# Nanobody variants against Immunity protein 51

The target was bacterial Immunity protein 51: MSKQNFEETIKPFFWIDHEDSASVCLNVGEYKTEIFETRAEEGFEGNGYDWASLAKVFLEEKQPNLAEIINFDPEGSMYCVYSSDKEALKEFSLKFKEACENEVLINDLFSRAELD

The starting nanobody, numbered sequentially along its chain, was: EVQLLESGGGEVQPGGSLRLSCAASGFTVSSYRMSWYRQAPGKQREWVSVIYRSGGKFYAESVKGRFTISRDNAKNTLYLQMSSLRAEDTAVYYCAREEIIGGELIAHSWGQGTLVTVKP

Modelled complex:
Amino acid sequence: MSKQNFEETIKPFFWIDHEDSASVCLNVGEYKTEIFETRAEEGFEGNGYDWASLAKVFLEEKQPNLAEIINFDPEGSMYCVYSSDKEALKEFSLKFKEACENEVLINDLFSRAELD
Amino acid sequence: EVQLLESGGGEVQPGGSLRLSCAASGFTVSSYRMSWYRQAPGKQREWVSVIYRSGGKFYAESVKGRFTISRDNAKNTLYLQMSSLRAEDTAVYYCAREEIIGGELIAHSWGQGTLVTVKP
């Protein structure tokens, strides 16, 4: 998959390339906010930390071979993951985007996310 | 208000070592992606190293294996341990707080930097 096709496929997530690493990030507050509404009474707001908690469940359950390669760096307004292994980061991001588009799967994964 | 104060620069012989410090105030260093940049005379500022909030550390190819970025959260201070210094490492070194805004990486530096001179 070409770099341009990858970046289009993962939108609204976006790719930031550094010399020795890359990041994939999301400005939170618009994309798939309804996921987090299902547990709003527990304190989930759909902020970057909440997105990271969801993505961690996905990583652990669906792509455990990437668990030591993918790193999380969220902010309140931004979900962010990074790695020095850019191909693994692309694979993770494509699969996570796919999971987010699968309502049944993503809500099931979110049911196990930890608030923190 | 936000401040970043670099220190620890000086003159050193090739092969020598220095540790740069960046004391932060107005924010917590562990809450941000923090980086070092340098600017040699007559050249554009270039990225040197970054430490992510989660602790991941990365380096420009020109310094990899010779420089180590770190932070002391109790002192709210960022460090750059430099070893095996070369003449081409001569530059003013700046620390920066990084943010991603609108899909762009923005590096904010507030200090005057600290001069490192490696004698030829």

All structures and binding outcomes described here were computed predictions, not measurements.

## F58S, Y59K and L105F

The first variant combined F58S and Y59K in CDR2 with L105F in CDR3. Phe58 had rested against the target's Asp20, Ser21, Tyr82 and Ser84, while Tyr59 and Leu105 only grazed target Asp20 and His18, respectively. Predicted binding was greatly reduced. No reliable pose emerged. Losing the packing of Phe58 was a plausible contributor, although the three effects could not be separated.

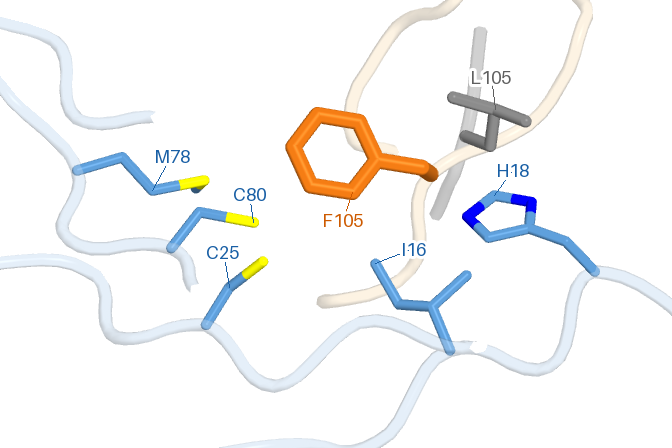
L105F is shown with the old side chain in gray, the new one in orange, and target Ile16, His18, Cys25, Met78 and Cys80 in blue. In every panel, a dashed line is a polar contact in that particular model; some don't hold up in repeat predictions, and the text doesn't count them.

## F58T

F58T alone replaced the ring that lay against target Asp20, Ser21, Tyr82 and Ser84. It was predicted to weaken binding sharply relative to the starting design. The nanobody could not be placed with confidence, perhaps because small, polar threonine made a poor partner for the target's Tyr82 ring.

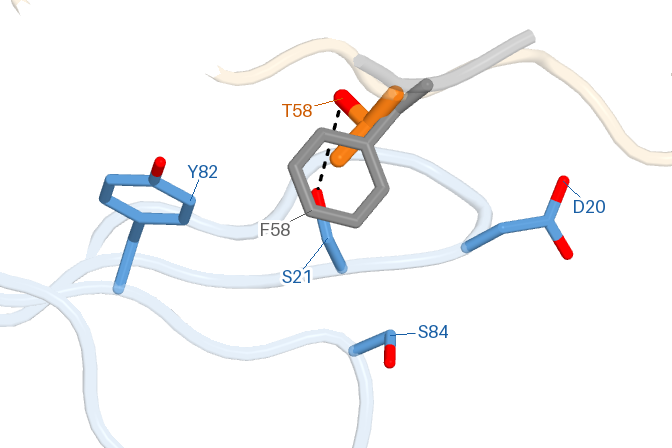
F58T is shown beside target Asp20, Ser21, Tyr82 and Ser84.

## G56F

G56F added a ring in CDR2 where the glycine backbone had hydrogen-bonded to target Tyr82. This variant was expected to be a much weaker binder than the start. Its pose was uncertain. Glycine allows close approaches and unusual backbone angles, and phenylalanine may have prevented either.

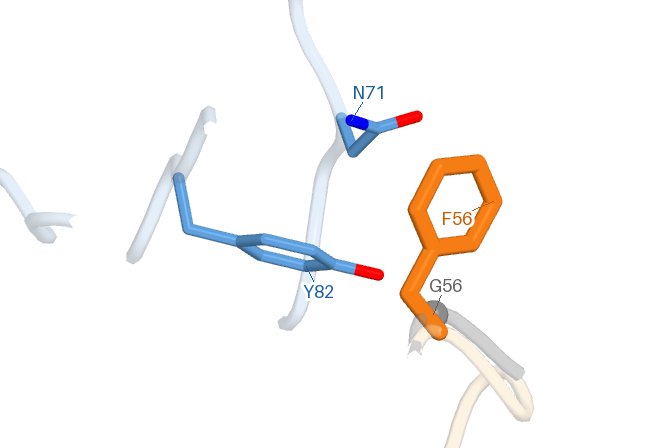
G56F is shown near target Asn71 and Tyr82.

## F58S

F58S by itself removed the side chain that packed against target Asp20, Ser21, Tyr82 and Ser84. It was predicted to diminish binding, so the starting design remained the current lead. No dependable complex was obtained. The loss was milder than with threonine, but both results suggested that a small hydroxyl-bearing residue supplied too little nonpolar surface.

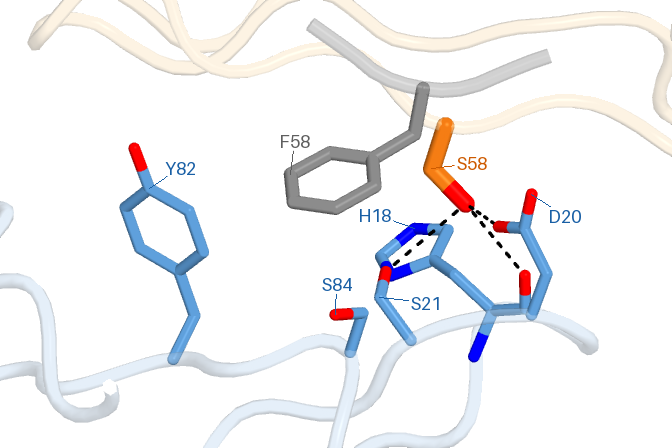
F58S is shown with target His18, Asp20, Ser21, Tyr82 and Ser84.

## F58I

F58I put an aliphatic side chain in place of the ring touching target Asp20, Ser21, Tyr82 and Ser84. Predicted binding was improved, and the variant became the current lead.

Ile58 kept all those partners except Asp20, which gained a hydrogen bond to the backbone of binder Glu61. Hydrogen bonds were lost from binder Ser54 and Gly56 to target Tyr82, and from binder Arg53 to the backbone of target Pro74. A compact hydrophobic residue may have fitted better, though the contacts alone did not explain the gain.

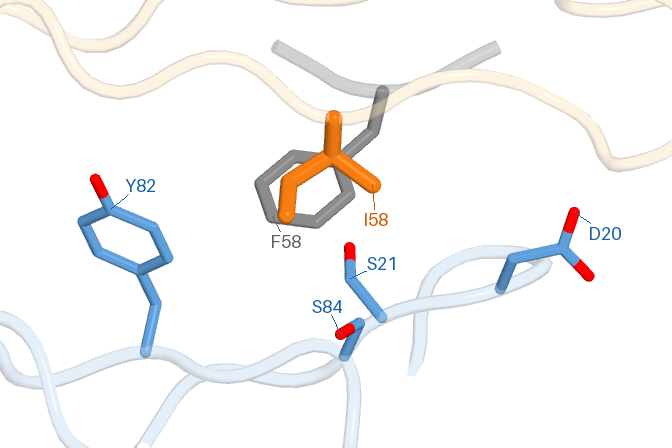
F58I is shown beside target Asp20, Ser21, Tyr82 and Ser84.

## Y52F, S54T and L105Y

Y52F, S54T and L105Y were made together. In CDR2, Tyr52 had hydrogen-bonded to target Ser21 and lain against Asp73 and Tyr82, while Ser54 bonded to target Phe72 and Asp73. Leu105 had contacted target His18. The combination was predicted to be strongly deleterious. With no trustworthy pose, the lost tyrosine hydroxyl could not be distinguished from added bulk as the cause.

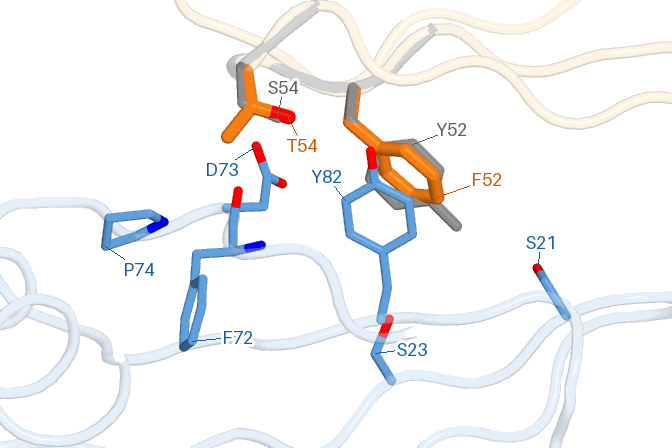
Y52F and S54T are laid onto the earlier design's pose, near target Ser21, Phe72, Asp73 and Tyr82.

## G56F, I58F, E99A and G103E

This variant carried G56F, I58F, E99A and G103E. Ile58 had packed against target Ser21, Tyr82 and Ser84. Gly56 had brushed target Tyr82, Gly103 had brushed target Phe14 and Ile16, and Glu99 had no stable partner. The set was predicted to diminish binding greatly. Its binding geometry was unresolved, but both phenylalanines were suspects, having fared worse than Gly56 and Ile58 in single comparisons.

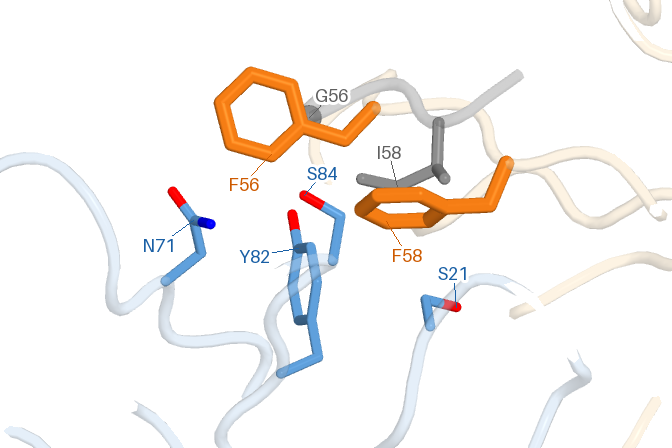
I58F and G56F are shown with target Ser21, Asn71, Tyr82 and Ser84.

## R53K

R53K exchanged one positive CDR2 residue for another. Arg53 had formed salt bridges and packing contacts with target Asp73 and Glu75, plus hydrogen bonds with Asp73. The replacement was predicted to strengthen binding and joined F58I in the current lead.

Lys53 preserved those interactions. Target Asp73 gained a hydrogen bond from binder Ser54 and lost its salt bridge with binder Arg33. Lysine's smaller charged group possibly let the loop settle more comfortably on this acidic patch.

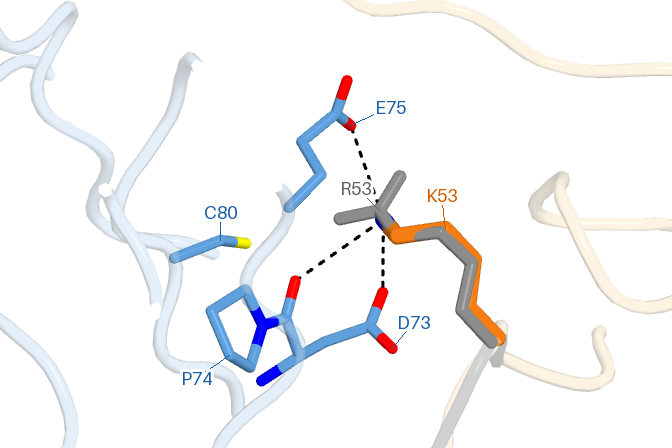
R53K is shown with target Asp73, Pro74, Glu75 and Cys80.

## Y52N

Y52N shortened the residue that hydrogen-bonded to target Ser21 and rested on Asp73 and Tyr82. The variant was expected to be a far weaker binder than the current lead. No pose was well supported. Asparagine could still offer hydrogen bonds, so the missing ring surface was the likelier problem.

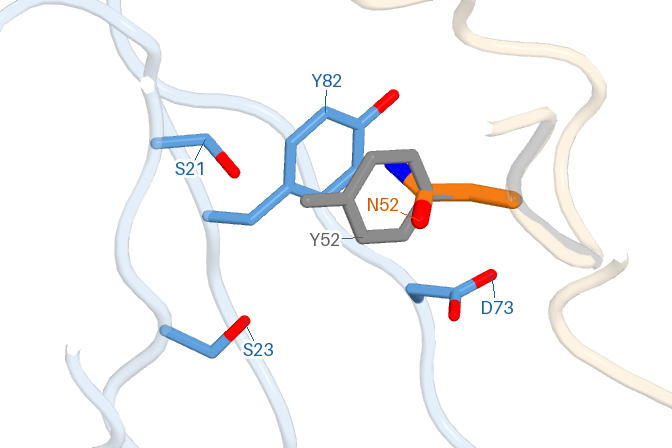
Y52N is overlaid on the earlier design's pose, beside target Ser21, Ser23, Asp73 and Tyr82.

## Y52M, I58F, I100A and G102N

Y52M, I58F, I100A and G102N spanned two loops. Tyr52 and Ile58 had both contacted target Ser21 and Tyr82, Ile100 had covered target Phe14, Ile16 and Met78, and Gly102 had no lasting contact. Predicted binding was severely reduced. The complex could not be modelled reliably. Alanine probably covered the hydrophobic patch poorly, though the other replacements could also have contributed.

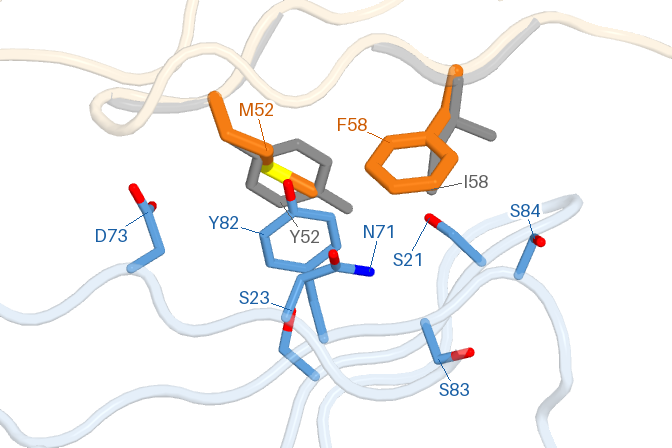
I58F and Y52M are laid onto the earlier design's pose, near target Ser21, Asp73, Tyr82 and Ser84.

## S54R, K57Q and G103E

S54R, K57Q and G103E came as a set. Ser54 had hydrogen-bonded to target Asp73 and the Phe72 backbone, Lys57 had no consistent partner, and Gly103 had skimmed target Phe14 and Ile16. Together they were predicted to boost binding, and all three entered the current lead.

Arg54 kept a backbone hydrogen bond to target Asp73, packed against Tyr49 and formed a salt bridge with Asp116. Glu103 leaned on target Phe14, Gln57 stayed unengaged, and binder Tyr37 lost its hydrogen bond to target His18. The added contacts may have outweighed the losses, but no single replacement could be credited.

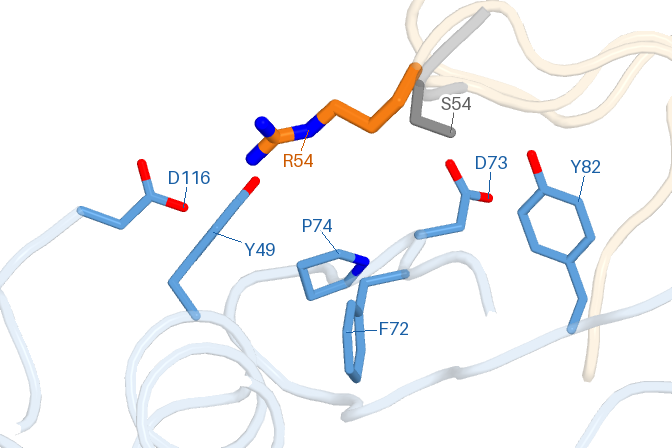
S54R is shown with target Tyr49, Phe72, Asp73 and Asp116.

## V29F, K53R, I58L and H108D

The next variant combined V29F, K53R, I58L and H108D. Lys53 had paired with target Asp73 and Glu75, and Ile58 had touched target Ser21, Tyr82 and Ser84. Val29 and His108 had no persistent target contacts. The combination was predicted to weaken binding substantially.

Arg53 kept the salt bridge to target Asp73 and bonded to the Pro74 backbone, but lost Glu75 and its Asp73 hydrogen bonds. Leu58 touched only target Tyr82, and Phe29 and Asp108 gained no partners. Binder Arg33 and Arg54 lost hydrogen bonds to target Ser23 and Asp73, respectively. A loosened network around Asp73 was a likely reason.

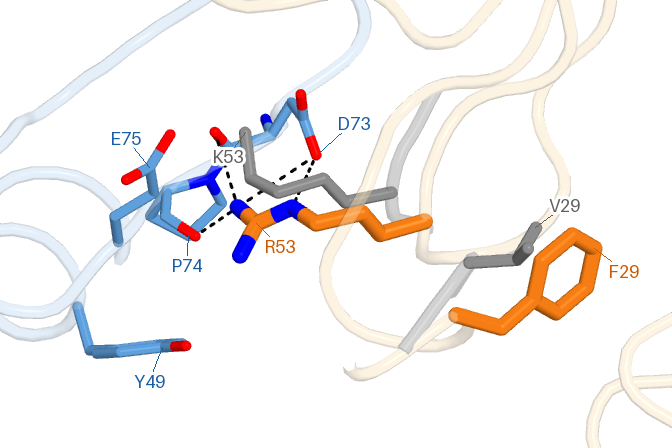
K53R and V29F are shown with target Tyr49, Asp73, Pro74 and Glu75.

## Y52R, I100Y and E104L

Y52R, I100Y and E104L were introduced together. Tyr52 had lain against target Asp73 and Tyr82, Ile100 against target Phe14, Ile16 and Met78, and Glu104 lightly against Ile16. The replacements were predicted to be highly deleterious. No convincing pose resulted. A charge at position 52 or a bulky ring at 100 might have disrupted the packing.

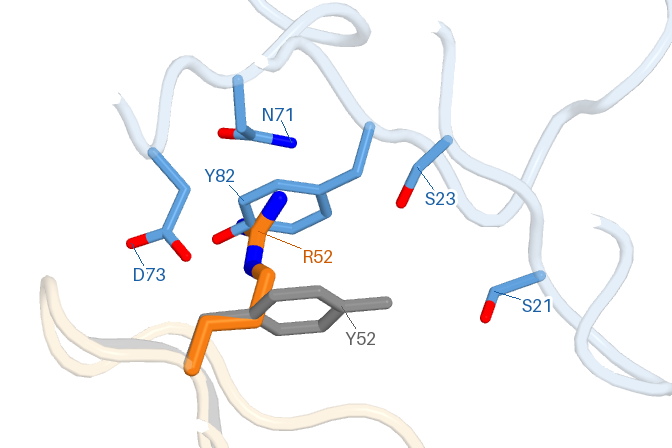
Y52R is overlaid on the earlier design's pose, near target Ser21, Ser23, Asn71, Asp73 and Tyr82.

## R33Y, Y52I, K53N and Y59R

This variant contained R33Y, Y52I, K53N and Y59R. In CDR1, Arg33 had hydrogen-bonded to target Ser23. Tyr52 had packed against target Asp73 and Tyr82, Lys53 had bridged to target Asp73 and Glu75, and Tyr59 had grazed target Asp20. A much weaker binder was expected. Its placement was uncertain, and removing two positive charges near the acidic loop was one possible cause among several.

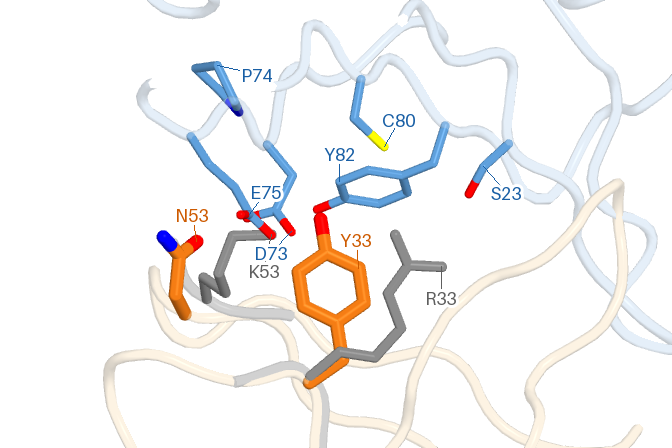
K53N and R33Y are laid onto the earlier design's pose, beside target Ser23, Asp73, Glu75 and Tyr82.

## Y52D, Y59G and E104D

Y52D replaced the ring lying on target Asp73 and Tyr82, while Y59G and E104D altered marginal contacts with target Asp20 and Ile16. Predicted binding was again greatly reduced. No new contacts could be assigned confidently. Asp52 would have lacked the ring's packing and may also have repelled target Asp73.

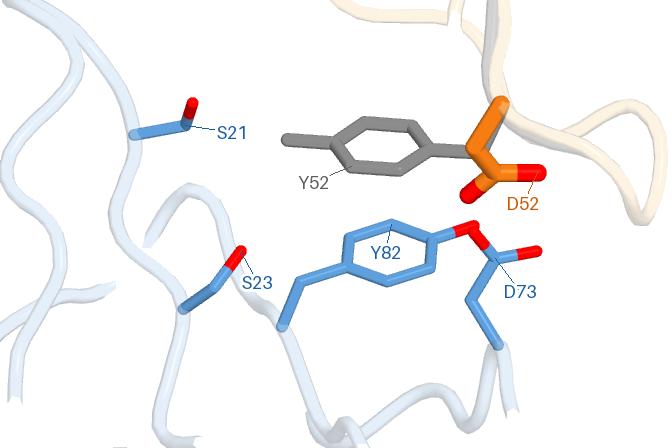
Y52D is overlaid on the earlier design's pose, with target Ser21, Ser23, Asp73 and Tyr82.

## Y52F, R54S, I58L and L105Q

Y52F, R54S, I58L and L105Q changed four contacting residues. Tyr52 had engaged target Asp73 and Tyr82, and Arg54 had reached target Tyr49, Asp73 and Asp116. Ile58 had touched target Ser21, Tyr82 and Ser84, and Leu105 had touched target Ile16 and His18. The set was predicted to be beneficial and was carried into the current lead.

Phe52 preserved the ring's packing, suggesting that the hydroxyl was dispensable here, and Ser54 restored its hydrogen bonds to target Phe72 and Asp73. Leu58 contacted only target Tyr82, and Gln105 only target His18, which regained its bond to binder Tyr37. Binder Lys53 lost its salt bridge to target Glu75, and binder Glu61 its bond to target Asp20. Y52F and I58L had each appeared in an unfavorable variant, so the accompanying replacements probably mattered.

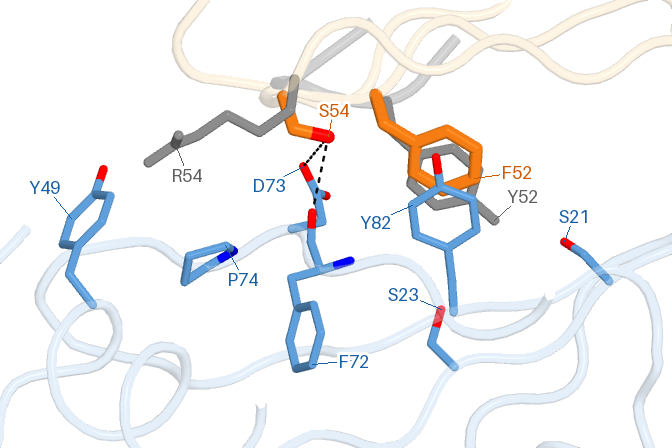
R54S and Y52F are shown with target Ser21, Tyr49, Phe72, Asp73 and Tyr82.

## R33G

R33G removed a side chain that, in the current lead, hydrogen-bonded to target Ser23 and formed a salt bridge with Asp73. It was predicted to diminish binding sharply. No reliable pose remained, probably because those polar contacts were gone, although glycine could also have loosened CDR1.

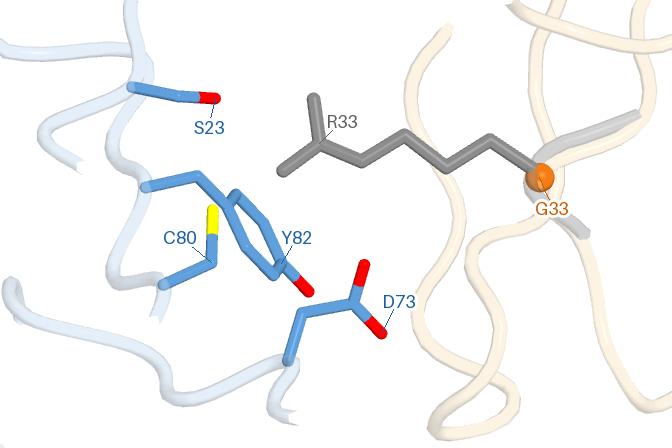
R33G is laid onto the earlier design's pose, near target Ser23, Asp73, Cys80 and Tyr82.

## Y52F, R53K, K57Q, F58L, G103E and L105Q together

The best design carried these six net replacements and was expected to be a far stronger binder than the start: EVQLLESGGGEVQPGGSLRLSCAASGFTVSSYRMSWYRQAPGKQREWVSVIFKSGGQLYAESVKGRFTISRDNAKNTLYLQMSSLRAEDTAVYYCAREEIIGEEQIAHSWGQGTLVTVKP

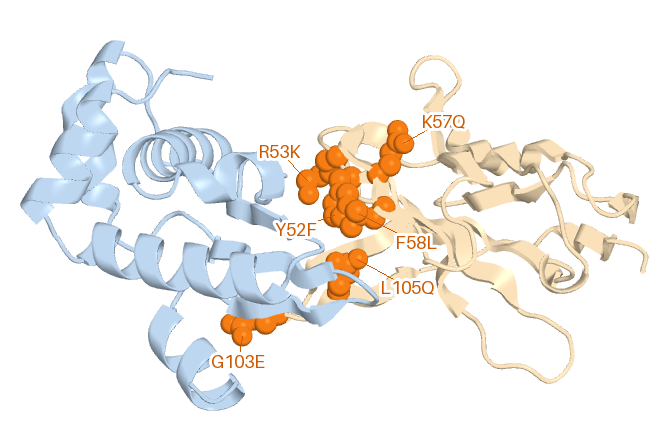
The whole final complex is shown with the target in pale blue, the binder in pale orange, and side chains that differ from the start as orange spheres.

## What the predictions favored

The predictions favored a polar network centered on target Asp73. Binder Arg33 and Lys53 supplied salt bridges, and Ser54 hydrogen-bonded to both that aspartate and the target's Phe72 backbone. Lysine outperformed arginine at position 53, whereas position 54 accommodated serine or arginine in different leads.

Around target Tyr82, the preferred binders had an aromatic ring at position 52 and an aliphatic residue at 58. Isoleucine was supported by a single replacement, and leucine only in combination. Every lead kept Ile100 against the hydrophobic patch of target Phe14, Ile16 and Met78. The final interface was completed by binder Glu103 on target Phe14, binder Tyr37 and Gln105 on target His18, and binder Trp47 on target Glu19 and Asp20.

Single replacements in the binder argued against glycine at 33, asparagine at 52, phenylalanine at 56, and serine or threonine at 58. With less certainty, because they came in combinations, the predictions also disfavored charged or aliphatic residues at 52, asparagine at 53, and alanine or tyrosine at 100.